The target is anaerobic ribonucleoside-triphosphate reductase-activating protein: MNNPKPCEWKSNELSRGYIADYKAFNFVDGEGVRCSLYVSGCPFHCEGCYNKAAQSFKYGKPYTKELEDDILKDIGHESVQGLTLLGGEPFLNTATCLSVVKRIRATYGETKDIWSWTGYTWDEMMQETADKLELLSLIDVLVDGRFEQKLFDPNLAFRGSSNQRIIDVQKSLAAGEVVLYEL

The starting design is a 63-residue minibinder: QSLSKEQKAAVAFMTDDQKVAKAVELMKQLGESEDEINMFKRNAQFSKKALEAQVEILMIFAQ

In silico complex, binder last:
């Protein structure tokens, strides 16, 4: 497992703008029906990582305007609750993630939520680059923390290991401390 | 694509357990993996807010 120093990993240096997958109507990557965007690239290399292929920043295919247009259309379906960012590390693919998230906010406002996973902890994220903090400011729910195989718990919702948290981002930013999301 | 008024009413009358069972049936019909179905069931133990919407969209896809 690789543990970064503050600001050590920069999305503009690492990201190739690649995505591993997109699933228009997913049922398991957050609350409700999700549009799930799986970005590529993850330098944490957690022991027992379930998706080693997506660790490569060159895995998958380029993120295109056509795909982004499809996401904007799909998320508009009345039964879709929102967008989920995951796969590799969304906070090291911030150009891709900000592009779609900003369009969702411009088109749908707060009627669609944004969930994201990250290998960063909340405290680590607070010390990160401006692009990561901008993306965080547009997210409703963050599942933070690296997968830790010694803390694996198969009975956790939305998490692989008990160190990970489901964080209400907007309440946490307003409070200046972690506020957990109520499921 | 959308559900009829009658189909939406049928889903609304389901209990949470019935909604989970219906969703699992539809996920199997659509070829979802056992791992995804098990993950759905686990998550549904802790979050039930969107079960009705999940059943509805699965019914649309299964039409």
């Amino acid at each position: 497992m690789n543990n970064p120093k503050p600001c050590e990993w920069k999305s503009n240096e690492l990201s190739r703008g690649y995505i591993a997958d997109y699933k228009a109507f997913n049922f398991v990557d957050g609350e409700g029906v999700r549009c799930s965007l799986y970005v590529s690239g993850c330098p944490f290399h957690c022991e027992g990582c379930y998706n080693k292929a997506a660790q490569s920043f060159k895995y998958g295919k380029p993120y295109t305007k056509e795909l982004e247009d499809d996401i904007l259309k799909d998320i508009g379906h009345e039964s879709v609750q929102g967008l989920t960012l995951l796969g590799g590390e969304p906070f090291l693919n911030t150009a891709t993630c900000l592009s779609v998230v900003k369009r969702i906010r411009a088109t749908y406002g707060e009627t669609k939520d944004i969930w994201s996973w990250t290998g960063y902890t909340w405290d680590e994220m607070m010390q990160e680059t401006a692009d990561k903090l901008e993306l965080l400011s547009l997210i409703d729910v963050l599942v933070d923390g690296r997968f830790e195989q010694k803390l694996f718990d198969p009975n956790l919702a939305f998490r692989g290991s008990s160190n990970q948290r489901i964080i209400d981002v907007q309440k946490s930013l307003a409070a200046g401390e972690v506020v957990l999301y109520e499921l | 694509q959308s559900l009829s008024k009658e189909q939406k009413a049928a889903v609304a009358f389901m209990t949470d357990d019935q909604k989970v069972a219906k969703a699992v049936e539809l996920m199997k019909q659509l070829g979802e993996s056992e791992d995804e179905i098990n993950m759905f069931k686990r998550n549904a133990q802790f979050s039930k807010k969107a079960l009705e919407a999940q059943v509805e969209i699965l019914m649309i896809f299964a039409q």

The site consists mostly of target loops. Binder helix 3 lies against target Val28 and the stretch from Pro154 to Phe158, while helix 4 covers target Phe25, Phe27, Gly32 and Val33 and reaches His77 and Ser79. The binder loop between these helices meets target Glu31 and the target's C-terminal residues. All structures and outcomes here are computed predictions, and none has been measured.

## Round 1: p.Asn43Trp

With p.Asn43Trp, predicted binding is weaker than for the starting design. In helix 3, binder Asn43 hydrogen-bonds to the backbone of target Val28 and Phe158, bridging separate loops. Tryptophan lies against Val28, Leu156, Ala157 and Phe158 but keeps only the Val28 bond, and binder Gln54 loses its bond to target Gly32. The added surface apparently cannot make up for the lost polar contacts, and Asn43 stays.

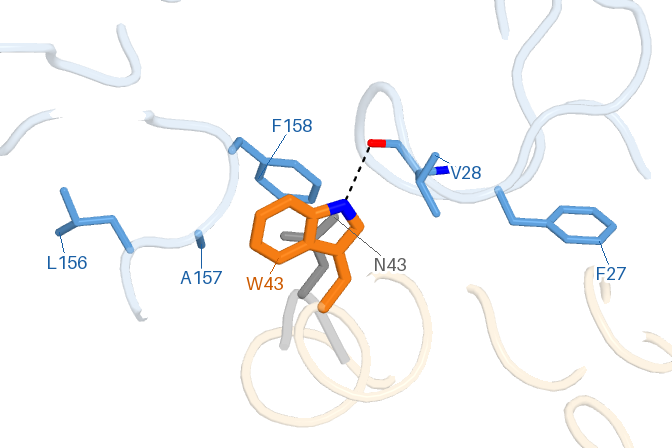
The p.Asn43Trp mutation, with the old side chain gray, the new one orange, and target Phe27, Val28, Leu156, Ala157 and Phe158 blue. In every panel, a dashed line is a polar contact in that particular model; only those that persist from model to model count as bonds in the text.

## Round 2: p.Gln1Ser

The mutation p.Gln1Ser is predicted to be neutral. Neither residue makes a lasting contact with the target from the binder's N-terminus, so the starting design is retained.

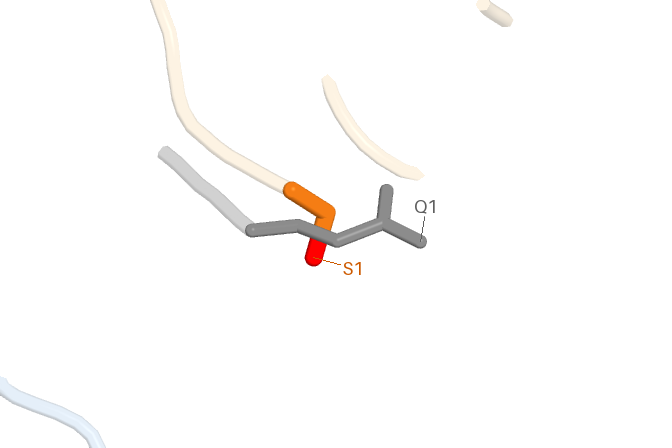
The p.Gln1Ser mutation, with no target residue near enough to show.

## Round 3: p.Met39Ile

A variant with p.Met39Ile scores about level with the starting design and is set aside. At this helix 3 position, methionine and isoleucine both rest against target Val28, which suggests that either hydrophobic shape can serve.

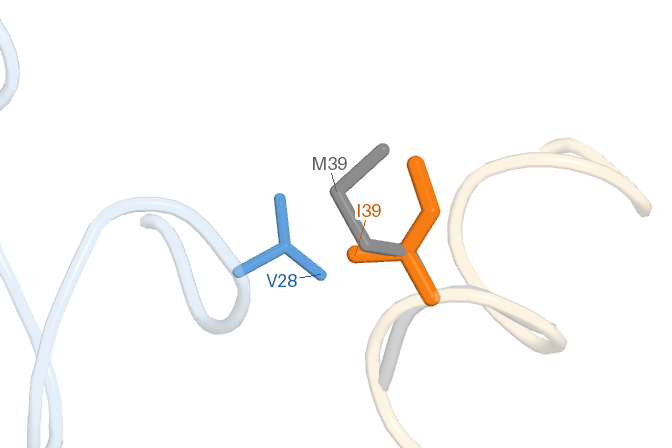
The p.Met39Ile mutation beside target Val28.

## Round 4: p.Ser47Arg

Predicted affinity decreases sharply with p.Ser47Arg. In the binder's connecting loop, Ser47 hydrogen-bonds to target Glu31 and fits against Phe158 and Leu183. Arginine might seem a natural partner for glutamate, but the variant cannot be placed reliably on the target, so its contacts are unknown. The long side chain may simply lack room, and serine is kept.

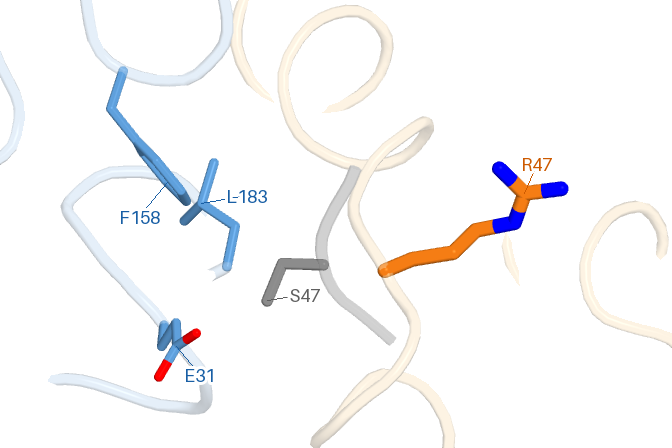
The p.Ser47Arg mutation with target Glu31, Phe158 and Leu183.

## Round 5: p.Gln54Tyr

The predicted effect of p.Gln54Tyr is negative. Binder Gln54, in helix 4, sits against target Phe27, Gly32 and Val33 and hydrogen-bonds to the Gly32 backbone. Tyrosine touches Asn26, Phe27 and Val33 but gives up Gly32.

Binder Phe40, Ser47 and Ala50 gain contact with target Phe27, while the bonds from binder Asn43 to target Phe158 and from binder Ser47 to target Glu31 disappear. The ring seems to shift the interface at the expense of its hydrogen bonds. The starting design remains the best design so far.

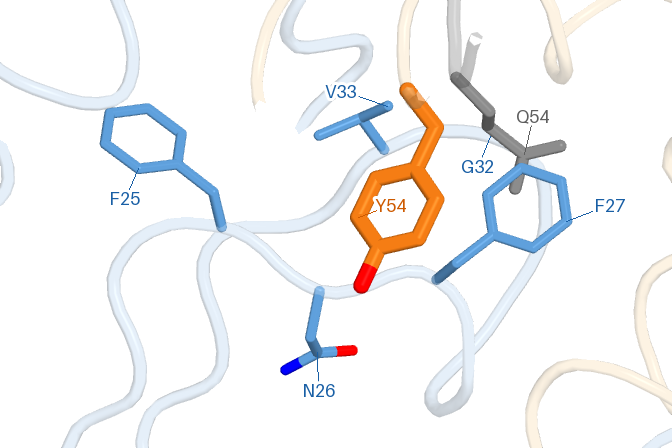
The p.Gln54Tyr mutation among target Phe25, Asn26, Phe27, Gly32 and Val33.

## Round 6: p.Phe61Leu

With p.Phe61Leu, predicted binding is much stronger. Near the end of helix 4, binder Phe61 contacts only target Phe25, whereas leucine reaches both Phe25 and Phe27. Elsewhere, binder Ala50 loosens its contact with target Gly32.

Leucine is smaller than phenylalanine but still hydrophobic, and its branched tip probably fits this aromatic pair better than a rigid, flat ring does. The variant becomes the best design so far, and Leu61 is carried forward.

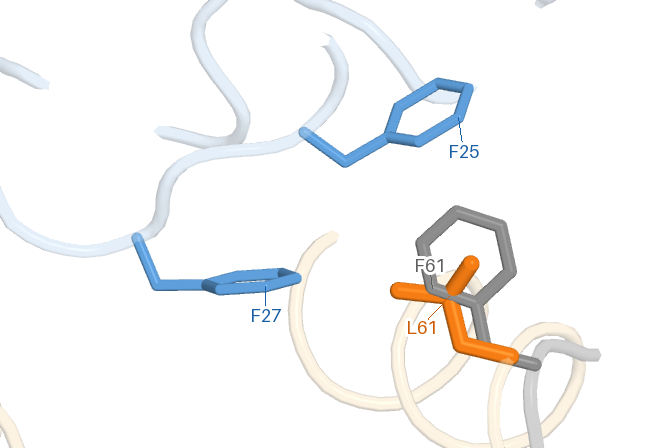
The p.Phe61Leu mutation next to target Phe25 and Phe27.

## Round 7: p.Gln54Tyr

On the Leu61 background, p.Gln54Tyr scores far below the best design so far and is dropped. Tyrosine again keeps target Phe27 and Val33 but loses the Gly32 backbone bond. In helix 3, binder Asn43 loses its bond to target Phe158, and binder Arg42 no longer lies against target Asn155 and Leu156. Leu61 does not appear to make the glutamine dispensable.

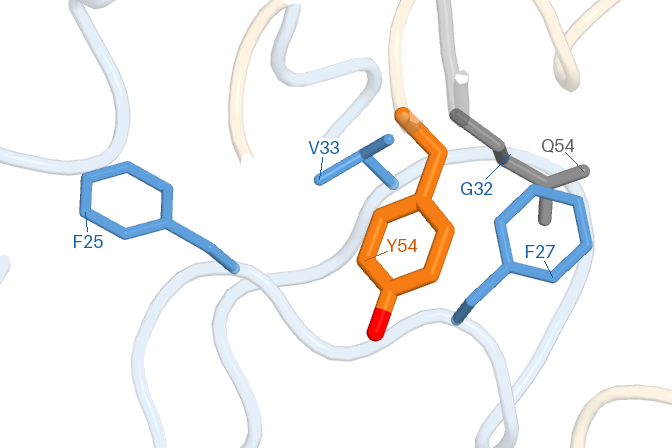
The p.Gln54Tyr mutation with target Phe25, Phe27, Gly32 and Val33.

## Round 8: p.Asn43Tyr

The mutation p.Asn43Tyr is predicted to be strongly deleterious. Tyrosine contacts target Val28, Ala157 and Phe158 and preserves the backbone bond to Phe158, but not that to Val28. Binder Ser47 also loses its bond to target Glu31, and binder Arg42 its contacts with target Asn155 and Leu156. Like tryptophan, tyrosine forms only part of the hydrogen-bonded bridge, a likely reason for the loss. Asn43 is retained.

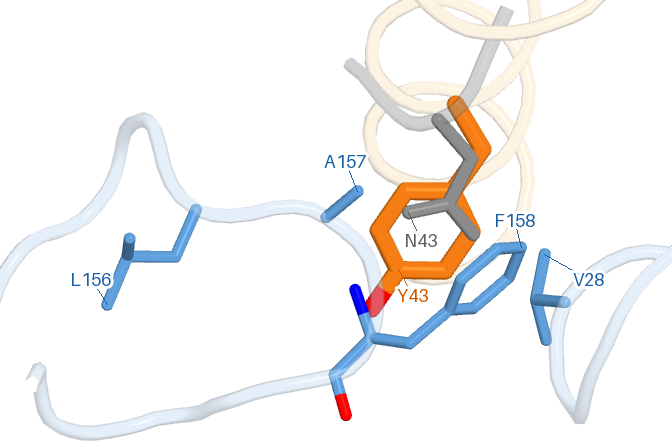
The p.Asn43Tyr mutation among target Val28, Leu156, Ala157 and Phe158.

## Round 9: p.Gln1Ser

Added to the Leu61 design, p.Gln1Ser leaves predicted affinity essentially unchanged. Glutamine and serine each only graze target His77, so there is little to gain or lose, and Gln1 stays.

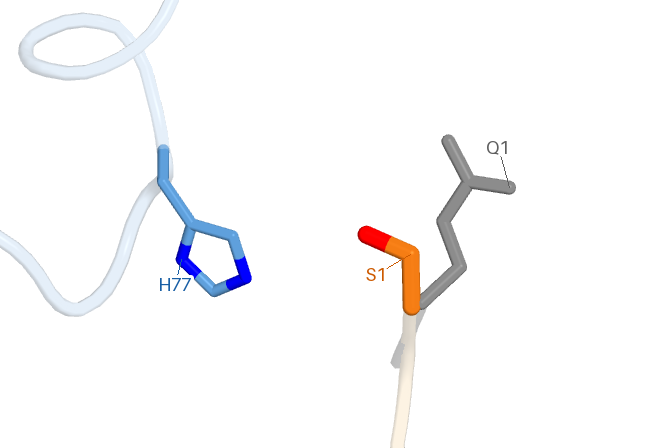
The p.Gln1Ser mutation near target His77.

## Round 10: p.Asn43Val

For p.Asn43Val, the predicted effect is strongly negative. Valine is close to asparagine in size and touches target Val28 and Phe158, but its side chain cannot hydrogen-bond to either backbone. Binder Arg42 and Ser47 lose the same contacts as in round 8. Since a small replacement fares poorly along with the large ones, the position probably depends on asparagine's amide, and the mutation is discarded.

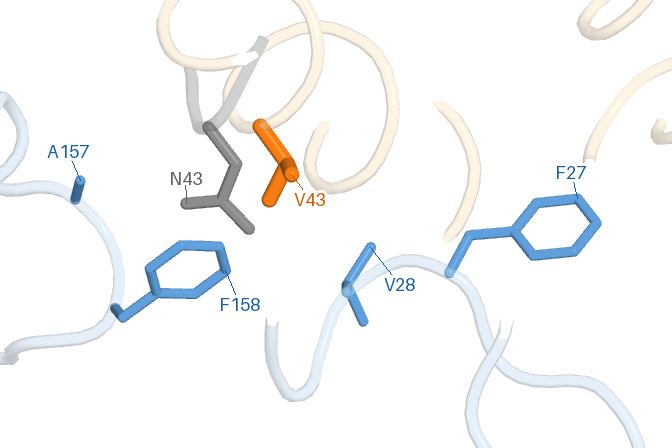
The p.Asn43Val mutation with target Phe27, Val28, Ala157 and Phe158.

## Round 11: p.Gln54Trp

Predicted binding is much weaker with p.Gln54Trp. Tryptophan spreads over target Phe25, Asn26, Phe27 and Val33, yet the Gly32 bond is lost, as is the bond from binder Asn43 to target Phe158. As with tyrosine, broader aromatic contact seems a poor trade for backbone recognition. Gln54 is kept.

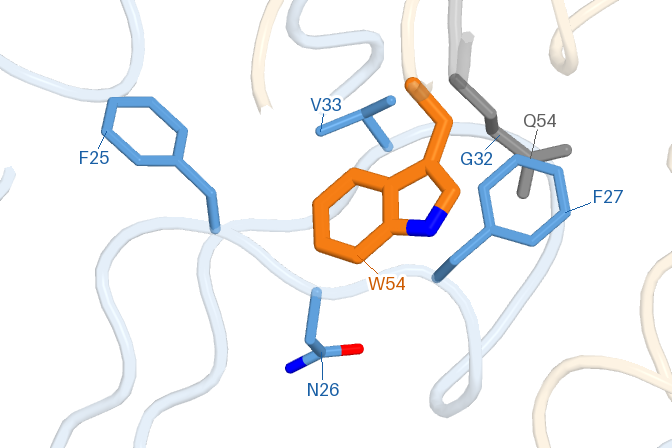
The p.Gln54Trp mutation among target Phe25, Asn26, Phe27, Gly32 and Val33.

## Round 12: p.Ala50Gly

Predicted affinity increases with p.Ala50Gly. In the connecting loop, alanine and glycine alike only brush target Gly32 and Gln81, so the changes appear in their neighbours. Binder Lys49 gives up its salt bridge to target Glu31 but gains a backbone-to-backbone hydrogen bond with Gly32 and recovers a bond to Tyr181 seen in the starting design. Binder Gln54 adds a bond to the backbone of target Phe27.

Glycine lacks a side chain and allows more backbone conformations, which may let the loop settle more closely. The design with Gly50 and Leu61 is now the best design so far.

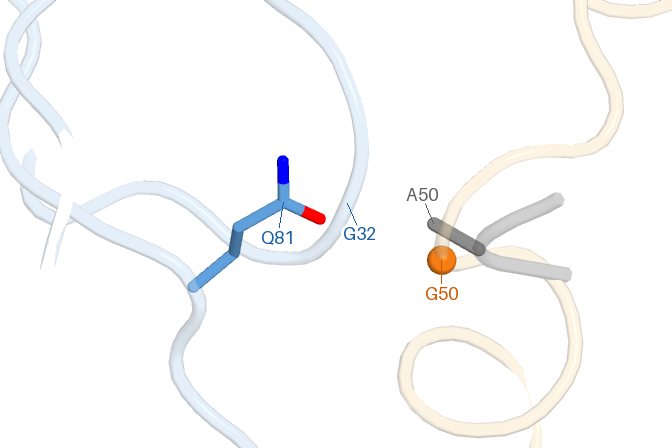
The p.Ala50Gly mutation near target Gly32 and Gln81.

## Round 13: p.Lys49Ile

A variant with p.Lys49Ile scores about the same as the best design so far and is not adopted. Isoleucine loses this loop position's hydrogen bonds to target Tyr181 and Glu182, while keeping the Glu31 contact and the backbone bond with Gly32. The main chain may matter more here than lysine's charged tip.

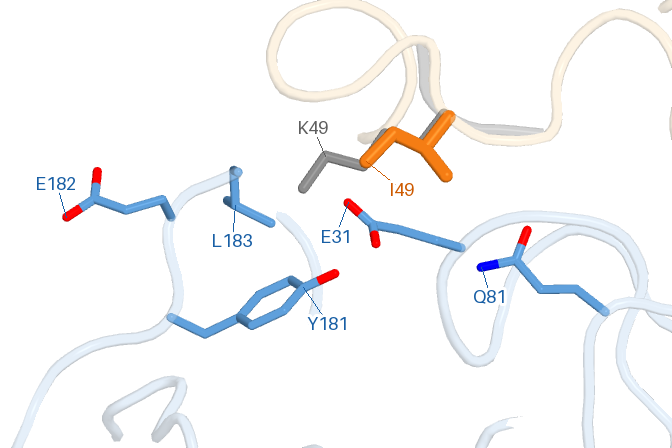
The p.Lys49Ile mutation with target Glu31, Gln81, Tyr181, Glu182 and Leu183.

## Round 14: p.Phe46Arg

The predicted effect of p.Phe46Arg is negligible. At the end of helix 3, binder Phe46 leans on target Asn155 and Ala157. Arginine keeps only Ala157, and binder Arg42 loses contact with target Leu156. These contacts appear to contribute little, and Phe46 stays.

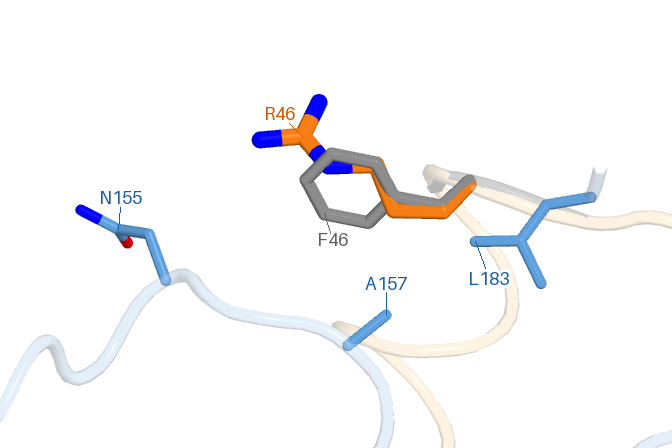
The p.Phe46Arg mutation beside target Asn155, Ala157 and Leu183.

## Round 15: p.Phe46Gln

The mutation p.Phe46Gln is predicted to be neutral and is not carried forward. Glutamine still touches target Ala157 and adds hydrogen bonds to Arg159 and the Asn155 backbone, while binder Lys49 gains contact with target Leu183. The contacts alone do not explain why this brings no gain, though the new bonds may merely replace bonds to water.

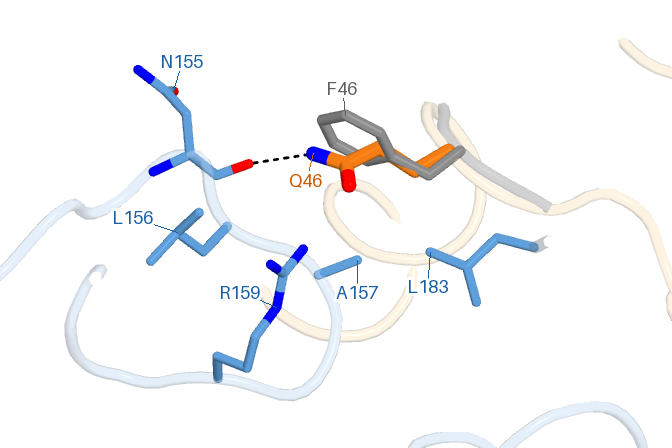
The p.Phe46Gln mutation among target Asn155, Leu156, Ala157, Arg159 and Leu183.

## The resulting design and its interface

The best design overall carries p.Ala50Gly + p.Phe61Leu, has a confidently modelled interface, and is predicted to bind much more strongly than the start.

Its sequence is: QSLSKEQKAAVAFMTDDQKVAKAVELMKQLGESEDEINMFKRNAQFSKKGLEAQVEILMILAQ

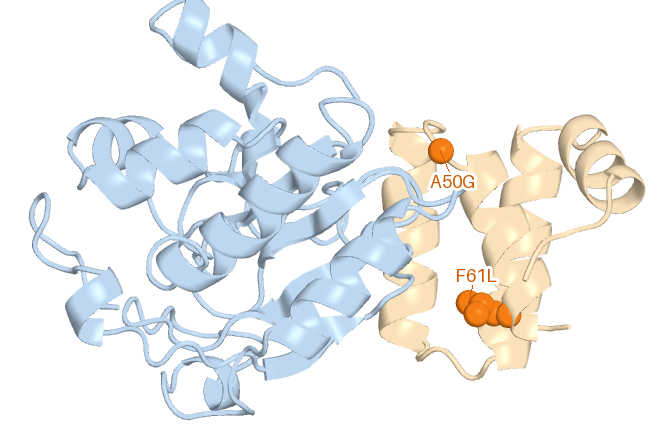
The final complex, with the target pale blue, the binder pale orange, and the side chains that differ from the start as orange spheres.

For this target, the predictions favor a binder that combines well-fitted hydrophobic contact with hydrogen bonds to loop backbone. Binder Ile57, Leu58 and Leu61 cover the patch around target Phe25 and Phe27. Of these, only position 61 is varied, and there leucine is much preferred to phenylalanine. The favored polar anchors are amides: binder Asn43 for the backbone of target Val28 and Phe158, and binder Gln54 for that of target Phe27 and Gly32. In the connecting loop, the predictions favor small residues, with Ser47 bonding to target Glu31 and glycine at position 50.

Binder positions 1, 39, 46 and 49 tolerate the replacements tried without predicted benefit. The changes to avoid are aromatic rings at 43 or 54, valine at 43 and arginine at 47. At the amide anchors, the predictions favor keeping the hydrogen bonds even when a larger side chain would touch more of the target.